The target was a DUF3848 domain-containing protein from Eubacteriales, possibly a single domain of it, with this sequence: MTKQQMKVVAQAEHEMFCLRDLLEGSVPAKVMNRAYEYVIKQDLLSVLRETPLTHQQLSVLTPQRRPLDFLYRLWLKTEYSHIDALRSAVRRETRRIYLKRQTEAFRKEHPMG

The starting design was a 92-residue minibinder: GPMTAAELERSIHELEARAREIEEAIDELENGQLARFVRRVERRGASGEISREEARRRIARLRRRYGVVIGILERYYRAVRRQIQAERAALQ

The predicted pose of the binder on its target:
Amino acid sequence: MTKQQMKVVAQAEHEMFCLRDLLEGSVPAKVMNRAYEYVIKQDLLSVLRETPLTHQQLSVLTPQRRPLDFLYRLWLKTEYSHIDALRSAVRRETRRIYLKRQTEAFRKEHPMG
Amino acid sequence: GPMTAAELERSIHELEARAREIEEAIDELENGQLARFVRRVERRGASGEISREEARRRIARLRRRYGVVIGILERYYRAVRRQIQAERAALQ
């Protein structure tokens, strides 16, 4: 792992320490509500430790004071895009089926022969 | 000065409510969120979308991650329970 990546990982490790410290001082409801964030940020830290990144990729991360939060926000956008794509597909396919059924109903009213 | 019996009784009641809140949070994490993610991974393994070995690895990781958060709440719970016992002893 390059020295540049090691610096990003060290910053991410500090960020994770601060998040755990924050949760240990938080009321139970807040801990519960941020559990998913904690879980995803731990996975993101593992990715940073285990996956070699290029200089270009690292240039995006090195200026981030909170690289895990930066990556977590990108992850959330991906989750919303996937859900939005599913909603769009459901709306499109149900409309297509409805229109097909309307065409079939019209042909039954006006049979050829 | 030392707490009156009435003050101890109110404090115990509040601490017991706090303990129930923590129990509910742990239950939601373990039997709600974690259980739902584990079930989703199991279905993907059963369908062949991922190998059963990969499914097992993902489940182990989920349990480990949620275990840290649950451990935070368990420490808090034990502290609350200890305080309840101390105040009950003082009430007697």
């Amino acid at each position: 792992m390059t020295k540049q990546q090691m610096k990003v990982v060290a910053q991410a490790e500090h960020e994770m320490f601060c998040l755990r410290d924050l949760l240990e001082g938080s009321v139970p409801a807040k801990v519960m509500n941020r559990a998913y964030e904690y879980v995803i940020k731990q996975d993101l830290l593992s990715v940073l430790r285990e996956t070699p990144l290029t200089h270009q990729q690292l240039s995006v991360l090195t200026p981030q004071r909170r690289p895990l939060d930066f990556l977590y926000r990108l992850w959330l956008k991906t989750e919303y895009s996937h859900i939005d794509a599913l909603r769009s597909a459901v709306r499109r396919e149900t409309r297509r089926i409805y229109l097909k059924r309307q065409t079939e109903a019209f042909r039954k009213e006006h049979p050829m022969g | 000065g030392p707490m009156t019996a009435a003050e101890l009784e109110r404090s115990i009641h509040e601490l017991e409510a706090r303990a129930r809140e923590i129990e509910e949070a742990i239950d939601e994490l373990e039997n709600g969120q974690l259980a739902r993610f584990v079930r989703r991974v199991e279905r993907r393994g059963a369908s062949g979308e991922i190998s059963r070995e990969e499914a097992r690895r993902r489940i182990a990781r989920l349990r480990r991650r949620y275990g840290v958060v649950i451990g935070i709440l368990e420490r808090y719970y034990r502290a609350v329970r200890r305080q309840i016992q101390a105040e009950r002893a003082a009430l007697q």

The site lay on two helical stretches of the target and the short loop between them, formed by Ser26 and Val27. Its middle was largely nonpolar, running from Pro28 through Val31, Met32, Ala35, Tyr36 and Tyr38 to Val39. Arg20, Leu23 and Glu24 lay at one end, and the polar Gln42, Asp43 and Ser46 at the other. The binder met this surface with two helices. The first presented Ile22, Ala25, Glu28, Leu29 and Phe37, while the second presented Arg61, Arg65, Tyr66, Val68, Val69, Ile72, Leu73, Arg75 and Tyr76.

No affinity was measured here, and all structures and outcomes were computed predictions. Each trial was built on and compared with the incumbent, the best design up to that point.

The first trial, Y66Q, was predicted to be severely damaging. In the starting design, Tyr66 on the binder's second helix rested against target Val39. With glutamine there, the complex could not be modelled with confidence, so there were no new contacts to interpret. An aromatic ring offers a broad surface for covering a valine, whereas glutamine is narrower and ends in a polar amide. The loss of that nonpolar cover was a plausible cause.

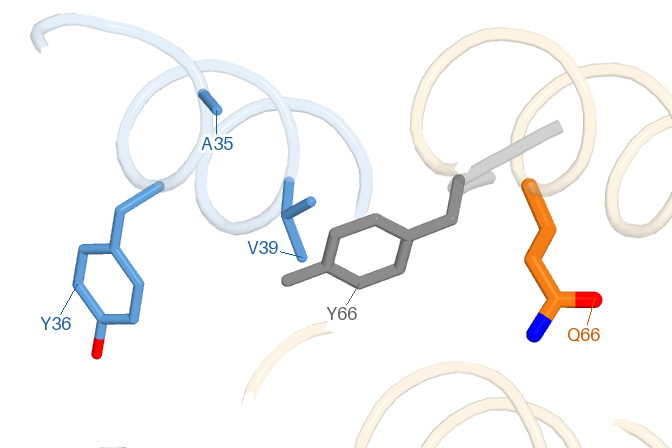
Y66Q is shown with the old side chain in gray, the new one in orange, and target Ala35, Tyr36 and Val39 in blue. Dashes in these pictures mark polar contacts in a single prediction; the text counts only contacts that most of the models share.

R65K ranked worse than the starting design. Binder Arg65, also on the second helix, did several jobs: it lay against target Val39 and Gln42, formed a salt bridge with Asp43, and made a hydrogen bond to Ser46. The lysine variant had no dependable placement on the target. Lysine keeps the positive charge but lacks arginine's flat guanidinium group, which reaches farther and can donate hydrogen bonds in several directions. Charge alone was apparently not enough here.

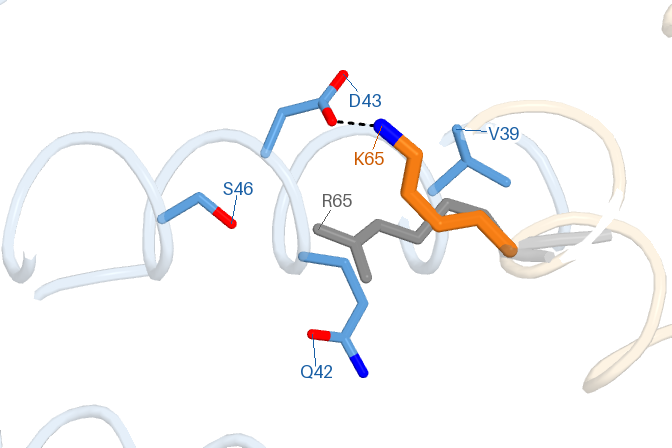
R65K is shown beside target Val39, Gln42, Asp43 and Ser46.

Next came L73F, which was predicted to be damaging. Leu73, on the binder's second helix, sat against target Pro28 and Val31, and the arrangement of the two proteins became uncertain once it was replaced. Both side chains are hydrophobic, so the likelier difficulty was shape. A larger, rigid ring may not have fitted the space that suited a branched leucine.

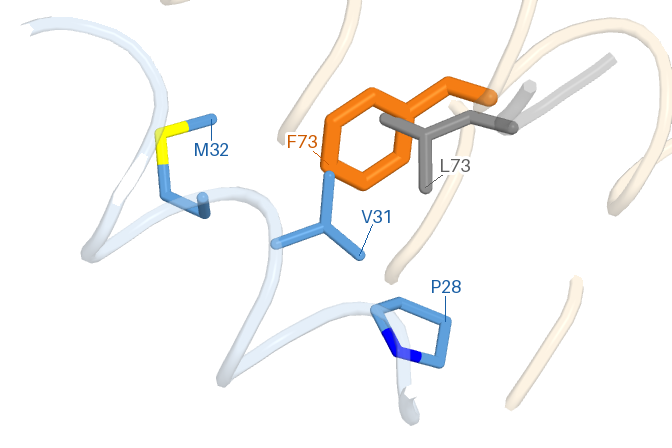
L73F appears with target Pro28, Val31 and Met32.

With Q33R, the design ranked worse. Gln33 on the binder's first helix only grazed target Met32, Ala35 and Tyr36, and the arginine variant gave no reliable model of the complex. Such light contact did not explain the result well. One possibility was that a long, charged side chain was hard to accommodate beside the nonpolar middle of the site.

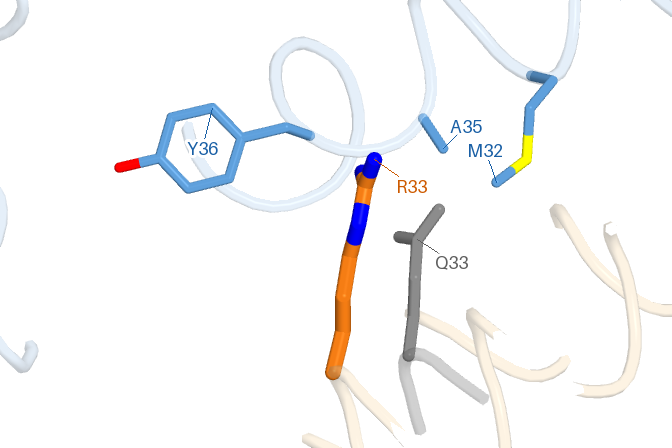
Q33R is drawn alongside target Met32, Ala35 and Tyr36.

R18Y was predicted to be advantageous and became the incumbent. Arg18, on the binder's first helix, had made no lasting contact with the target, but the tyrosine reached target Pro28. Elsewhere, binder Tyr76 gained a hydrogen bond to the backbone of target Ser26. Aromatic rings often pair well with proline rings, so the gain may have come from extending the nonpolar contact at this edge of the interface.

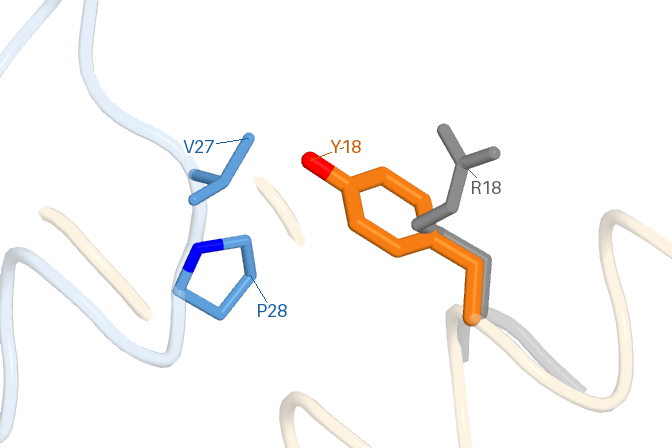
R18Y is shown near target Val27 and Pro28.

On the design now carrying Tyr18, I22M ranked far worse. Binder Ile22, one helical turn along, had also touched target Pro28, and with methionine no trustworthy bound arrangement emerged. Methionine is longer and more flexible than isoleucine, and its extra reach may have crowded the region around the proline. Keeping a side chain hydrophobic did not guarantee keeping its fit.

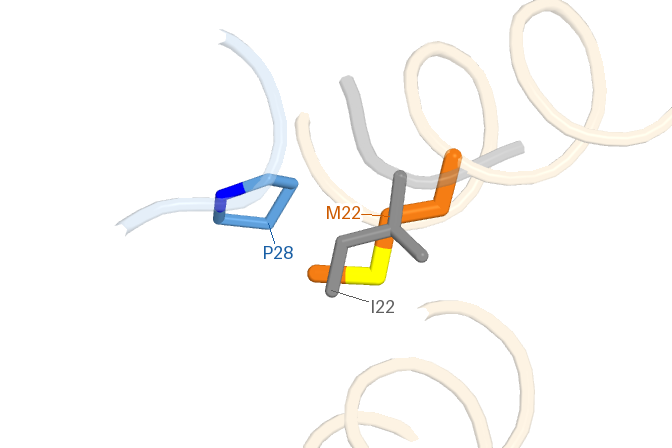
I22M is shown with target Pro28.

The pair I72K+L73F was predicted to be strongly damaging. In the incumbent, binder Ile72 lay against target Leu23 and Glu24, and its neighbor Leu73 against Pro28 and Val31. The variant could not be placed reliably. A lysine might in principle have paired with Glu24, but it would also have taken a branched, nonpolar partner away from Leu23. Because L73F had already ranked worse alone in the starting design, and I72K was not tried separately, the lysine's share of the loss remained unknown.

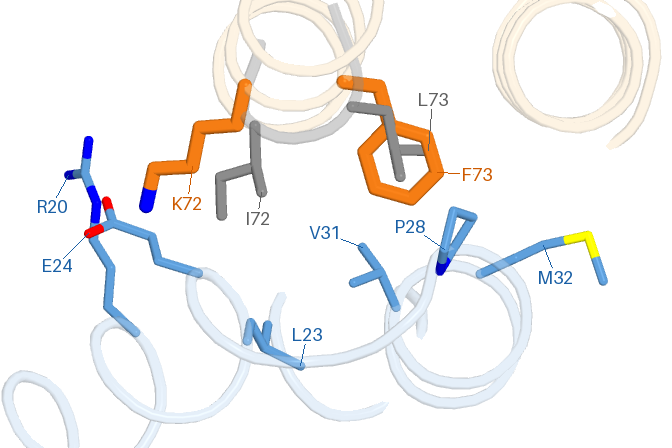
I72K+L73F is laid onto the earlier design's pose, with target Arg20, Leu23, Glu24, Pro28, Val31 and Met32.

L29M ranked far worse than the incumbent. From the binder's first helix, Leu29 contacted target Met32 and Ala35 in the center of the nonpolar surface. The methionine variant left the binding geometry unresolved. The two residues are similar in volume, which suggested that leucine's compact, branched shape mattered. Methionine also has more freedom of movement to give up when it is buried.

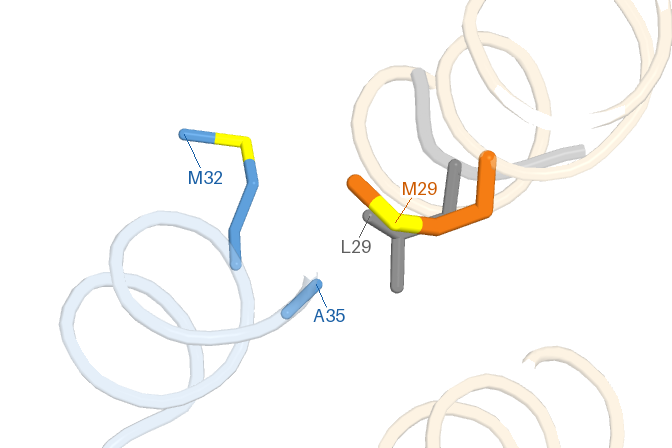
L29M appears beside target Met32 and Ala35.

For R65M, the prediction was of severe damage. Methionine could in principle imitate the nonpolar stem with which binder Arg65 lay along target Val39 and Gln42, but it could not replace the salt bridge to Asp43 or donate a hydrogen bond to Ser46. No convincing complex was obtained. Read together with R65K, this suggested that neither a positive charge nor a long nonpolar chain could stand in for the whole arginine.

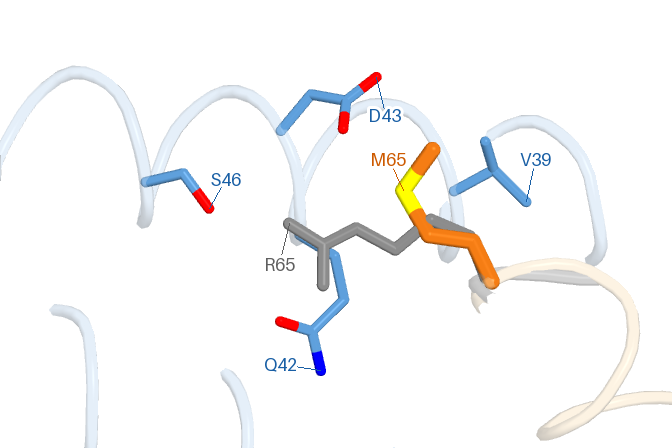
R65M is overlaid on the earlier design's pose, with target Val39, Gln42, Asp43 and Ser46.

L29F was predicted to be very damaging. The contacts of binder Leu29 with target Met32 and Ala35 gave way to a model too uncertain to read. Phenylalanine offers more hydrophobic surface, but that helps only where there is room for it. Since both a flexible chain and a bulky ring had fared badly, this position appeared to need a close match of shape.

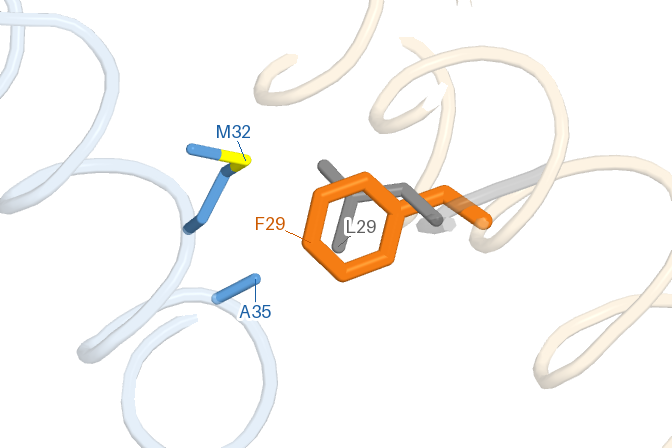
L29F is drawn with target Met32 and Ala35.

I22S+E28F ranked far better, and both substitutions joined R18Y in the incumbent. Both lay on the binder's first helix and kept their partners: Ser22 still touched target Pro28, and binder Phe28 lay against target Met32 as the glutamate had. An aromatic ring is generally a better companion for methionine than a carboxylate is, and the small serine may have eased the fit near the proline. Neither substitution was tried alone, so neither could be given the credit. The gain came even though binder Tyr18 lost its contact with target Pro28 and binder Tyr76 lost its hydrogen bond to target Ser26.

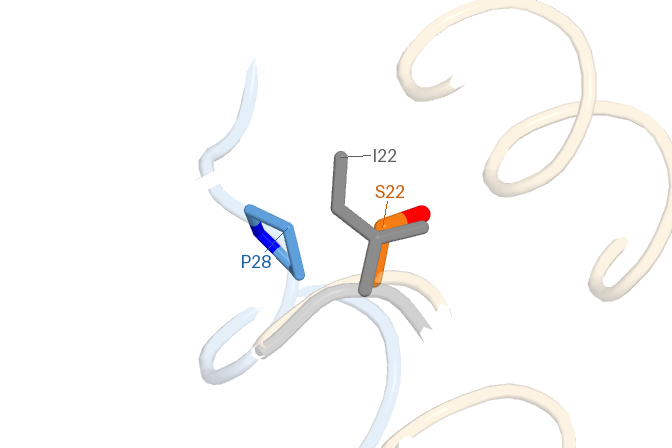
I22S, one substitution of the pair, is shown with target Pro28.

Y76K was predicted to be advantageous and was carried forward. Tyr76, on the binder's second helix, had rested on target Pro28. The lysine instead formed hydrogen bonds to the backbone of target Glu24 and Ser26, where a helix ended and the loop began. Backbone carbonyls at the end of a helix often lack partners, and a flexible side chain tipped with a positive amino group suits them, which may have explained the gain. Binder Tyr18 also regained its contact with target Pro28, while binder Ile72 lost one that it had by then been making with target Val31.

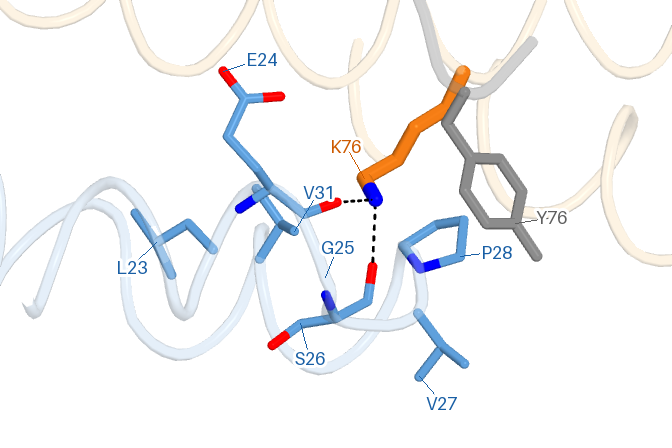
Y76K is shown with the target stretch from Leu23 to Pro28, along with Val31.

Against this new incumbent, A25H ranked worse. Ala25 on the binder's first helix sat against target Pro28 and Met32. Histidine kept both and also reached target Ala29. Elsewhere, binder Ile72 recovered its contact with target Val31, while binder Glu21 lost one with target Pro28. Touching more of the target did not improve the prediction, perhaps because a bulky, polar ring disturbed the close approach that alanine allowed.

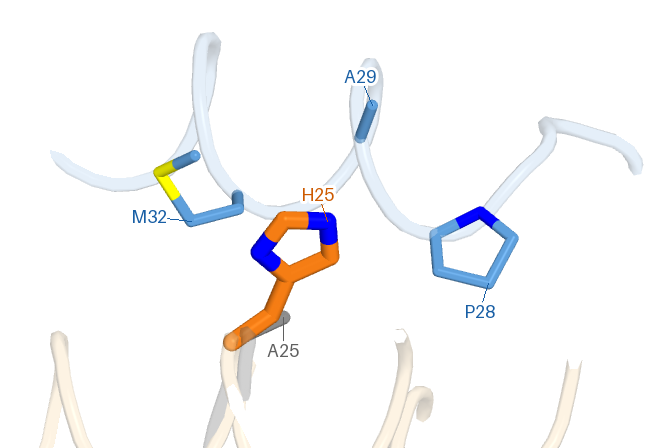
A25H appears with target Pro28, Ala29 and Met32.

The combination L29Q+R65V was predicted to be heavily damaging. Binder Gln29 still touched target Met32 and made a hydrogen bond to its backbone, but it lacked leucine's contact with Ala35. Binder Val65 lay against target Tyr38, Val39 and Gln42, without arginine's links to Asp43 and Ser46. The variant thus put a polar group in the nonpolar middle while removing one from the polar end. Either change could have been costly, given the earlier trials at these positions, and their effects could not be separated.

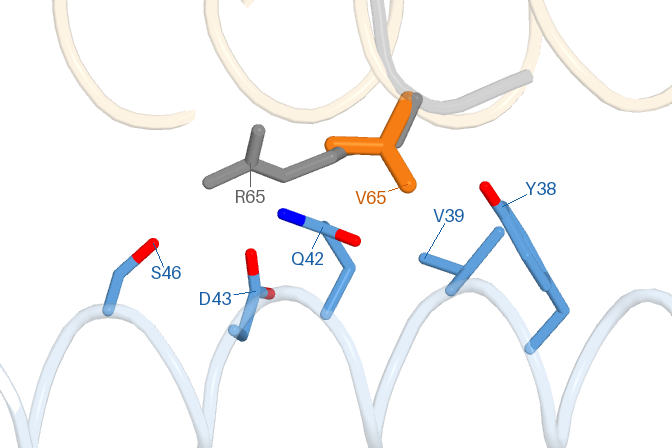
R65V, from this pair, is drawn with target Tyr38, Val39, Gln42, Asp43 and Ser46.

R40T+K76I ranked far worse. Position 40, on the binder's first helix, had no persistent contact with the target as either residue. Ile76 only brushed target Ser26 and Pro28, and its side chain could not make lysine's hydrogen bonds to the backbone. Binder Ser22 also lost contact with target Pro28. The visible losses pointed toward position 76, although an effect of threonine, which is less favorable in helices than arginine, could not be excluded.

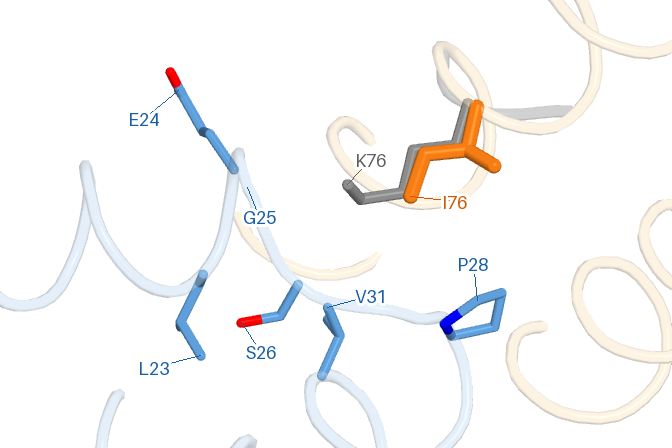
K76I is shown with target Leu23, Glu24, Gly25, Ser26, Pro28 and Val31.

The single substitution K76E was predicted to be damaging. Glutamate made no sustained contact with the target, so the hydrogen bonds to the backbone of Glu24 and Ser26 were gone, and binder Ser22 again parted from target Pro28. A carboxylate cannot donate hydrogen bonds to carbonyls, and it may also have been repelled by target Glu24. This supported the idea that the position favored a positively charged donor.

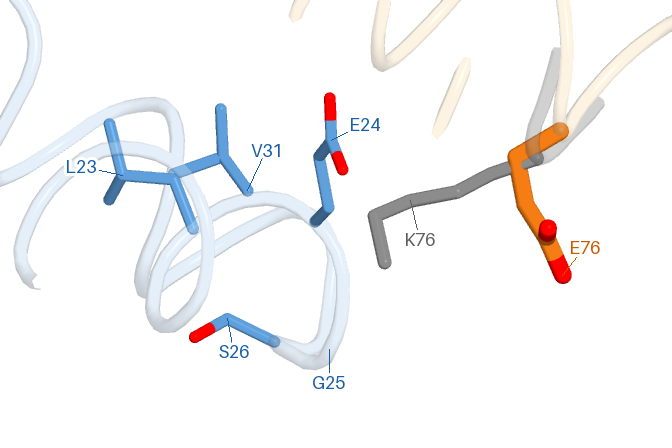
K76E is drawn beside target Leu23, Glu24, Gly25, Ser26 and Val31.

R44G was predicted to be tolerated, ranking about level with the incumbent, which stayed in place. Neither arginine nor glycine at this position on the binder's first helix engaged the target consistently. Glycine tends to destabilize helices, but any such cost did not show in the ranking.

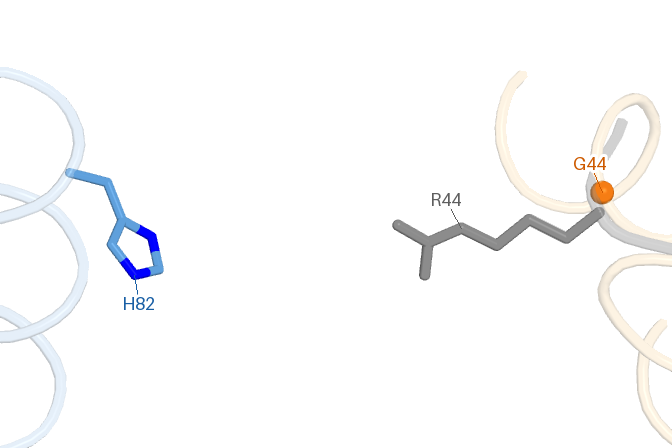
R44G is shown with target His82.

A25S+R75Q left the ranking essentially unchanged and was not adopted. Binder Ser25 kept alanine's contacts with target Pro28 and Met32, in keeping with a preference for small residues there. On the second helix, Arg75 had formed a salt bridge with target Glu24 but also sat near the like charge of target Arg20. Gln75 engaged neither, so an attraction and a repulsion may have vanished together. Binder Glu21 meanwhile came to touch target Ala29 and hydrogen-bond to its backbone. The substitutions could each have been neutral, or could have offset one another.

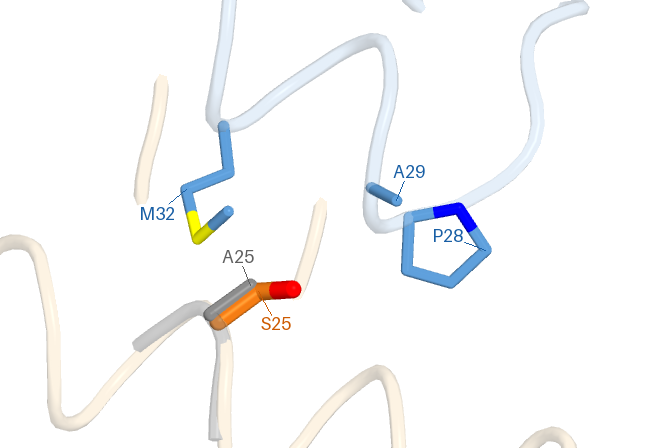
A25S, from this pair, appears with target Pro28, Ala29 and Met32.

R44K ranked about the same, and the incumbent was retained. Lysine, like the arginine it replaced, had no regular partner on the target. The same exchange had been predicted to be damaging at binder position 65, a reminder that how conservative a substitution is depends on what the side chain is doing.

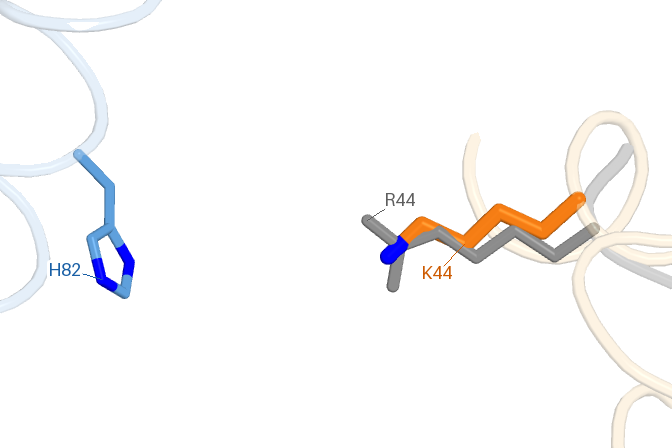
R44K is drawn with target His82.

The best design overall carried R18Y+I22S+E28F+Y76K. It ranked far better than the start, and its interface was predicted with confidence. Its sequence was: GPMTAAELERSIHELEAYARESEEAIDFLENGQLARFVRRVERRGASGEISREEARRRIARLRRRYGVVIGILERKYRAVRRQIQAERAALQ

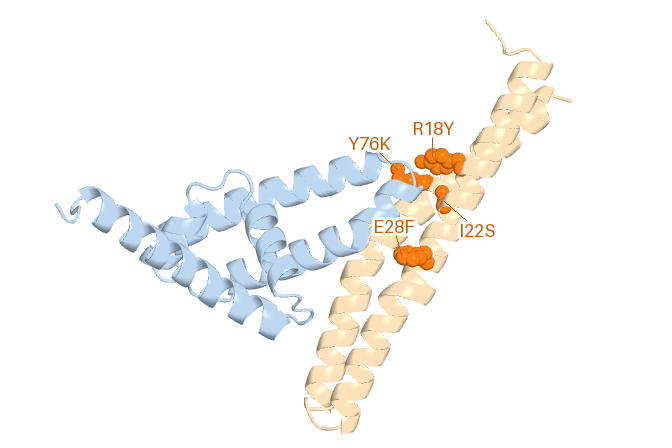
The whole final complex is shown with the target in pale blue, the binder in pale orange, and the side chains that differ from the start as orange spheres.

Taken together, the predictions favored a binder with closely fitted nonpolar side chains over the middle of the site and hydrogen-bond donors at both ends. In the middle, they favored Leu29 against target Met32 and Ala35, Leu73 against target Pro28 and Val31, and Tyr66 against target Val39. Binder Phe37, Val68, Val69 and Ile72 completed that surface, though none was varied alone. At one end, Arg65 outranked every replacement tried, probably because it combined packing with polar links to target Asp43 and Ser46. At the other, Lys76 suited the backbone of target Glu24 and Ser26. Along the binder's first helix, the predictions favored an aromatic tyrosine at 18, a small residue at 25, and Ser22 together with Phe28, while position 44 accepted both substitutions tried.

The changes to avoid, as judged by these predictions, were methionine at 22, a bulky ring at 25 or 73, reshaping the leucine at 29, arginine at 33, trading the ring at 66 for a polar amide, and giving up either the arginine at 65 or the positively charged donor at 76.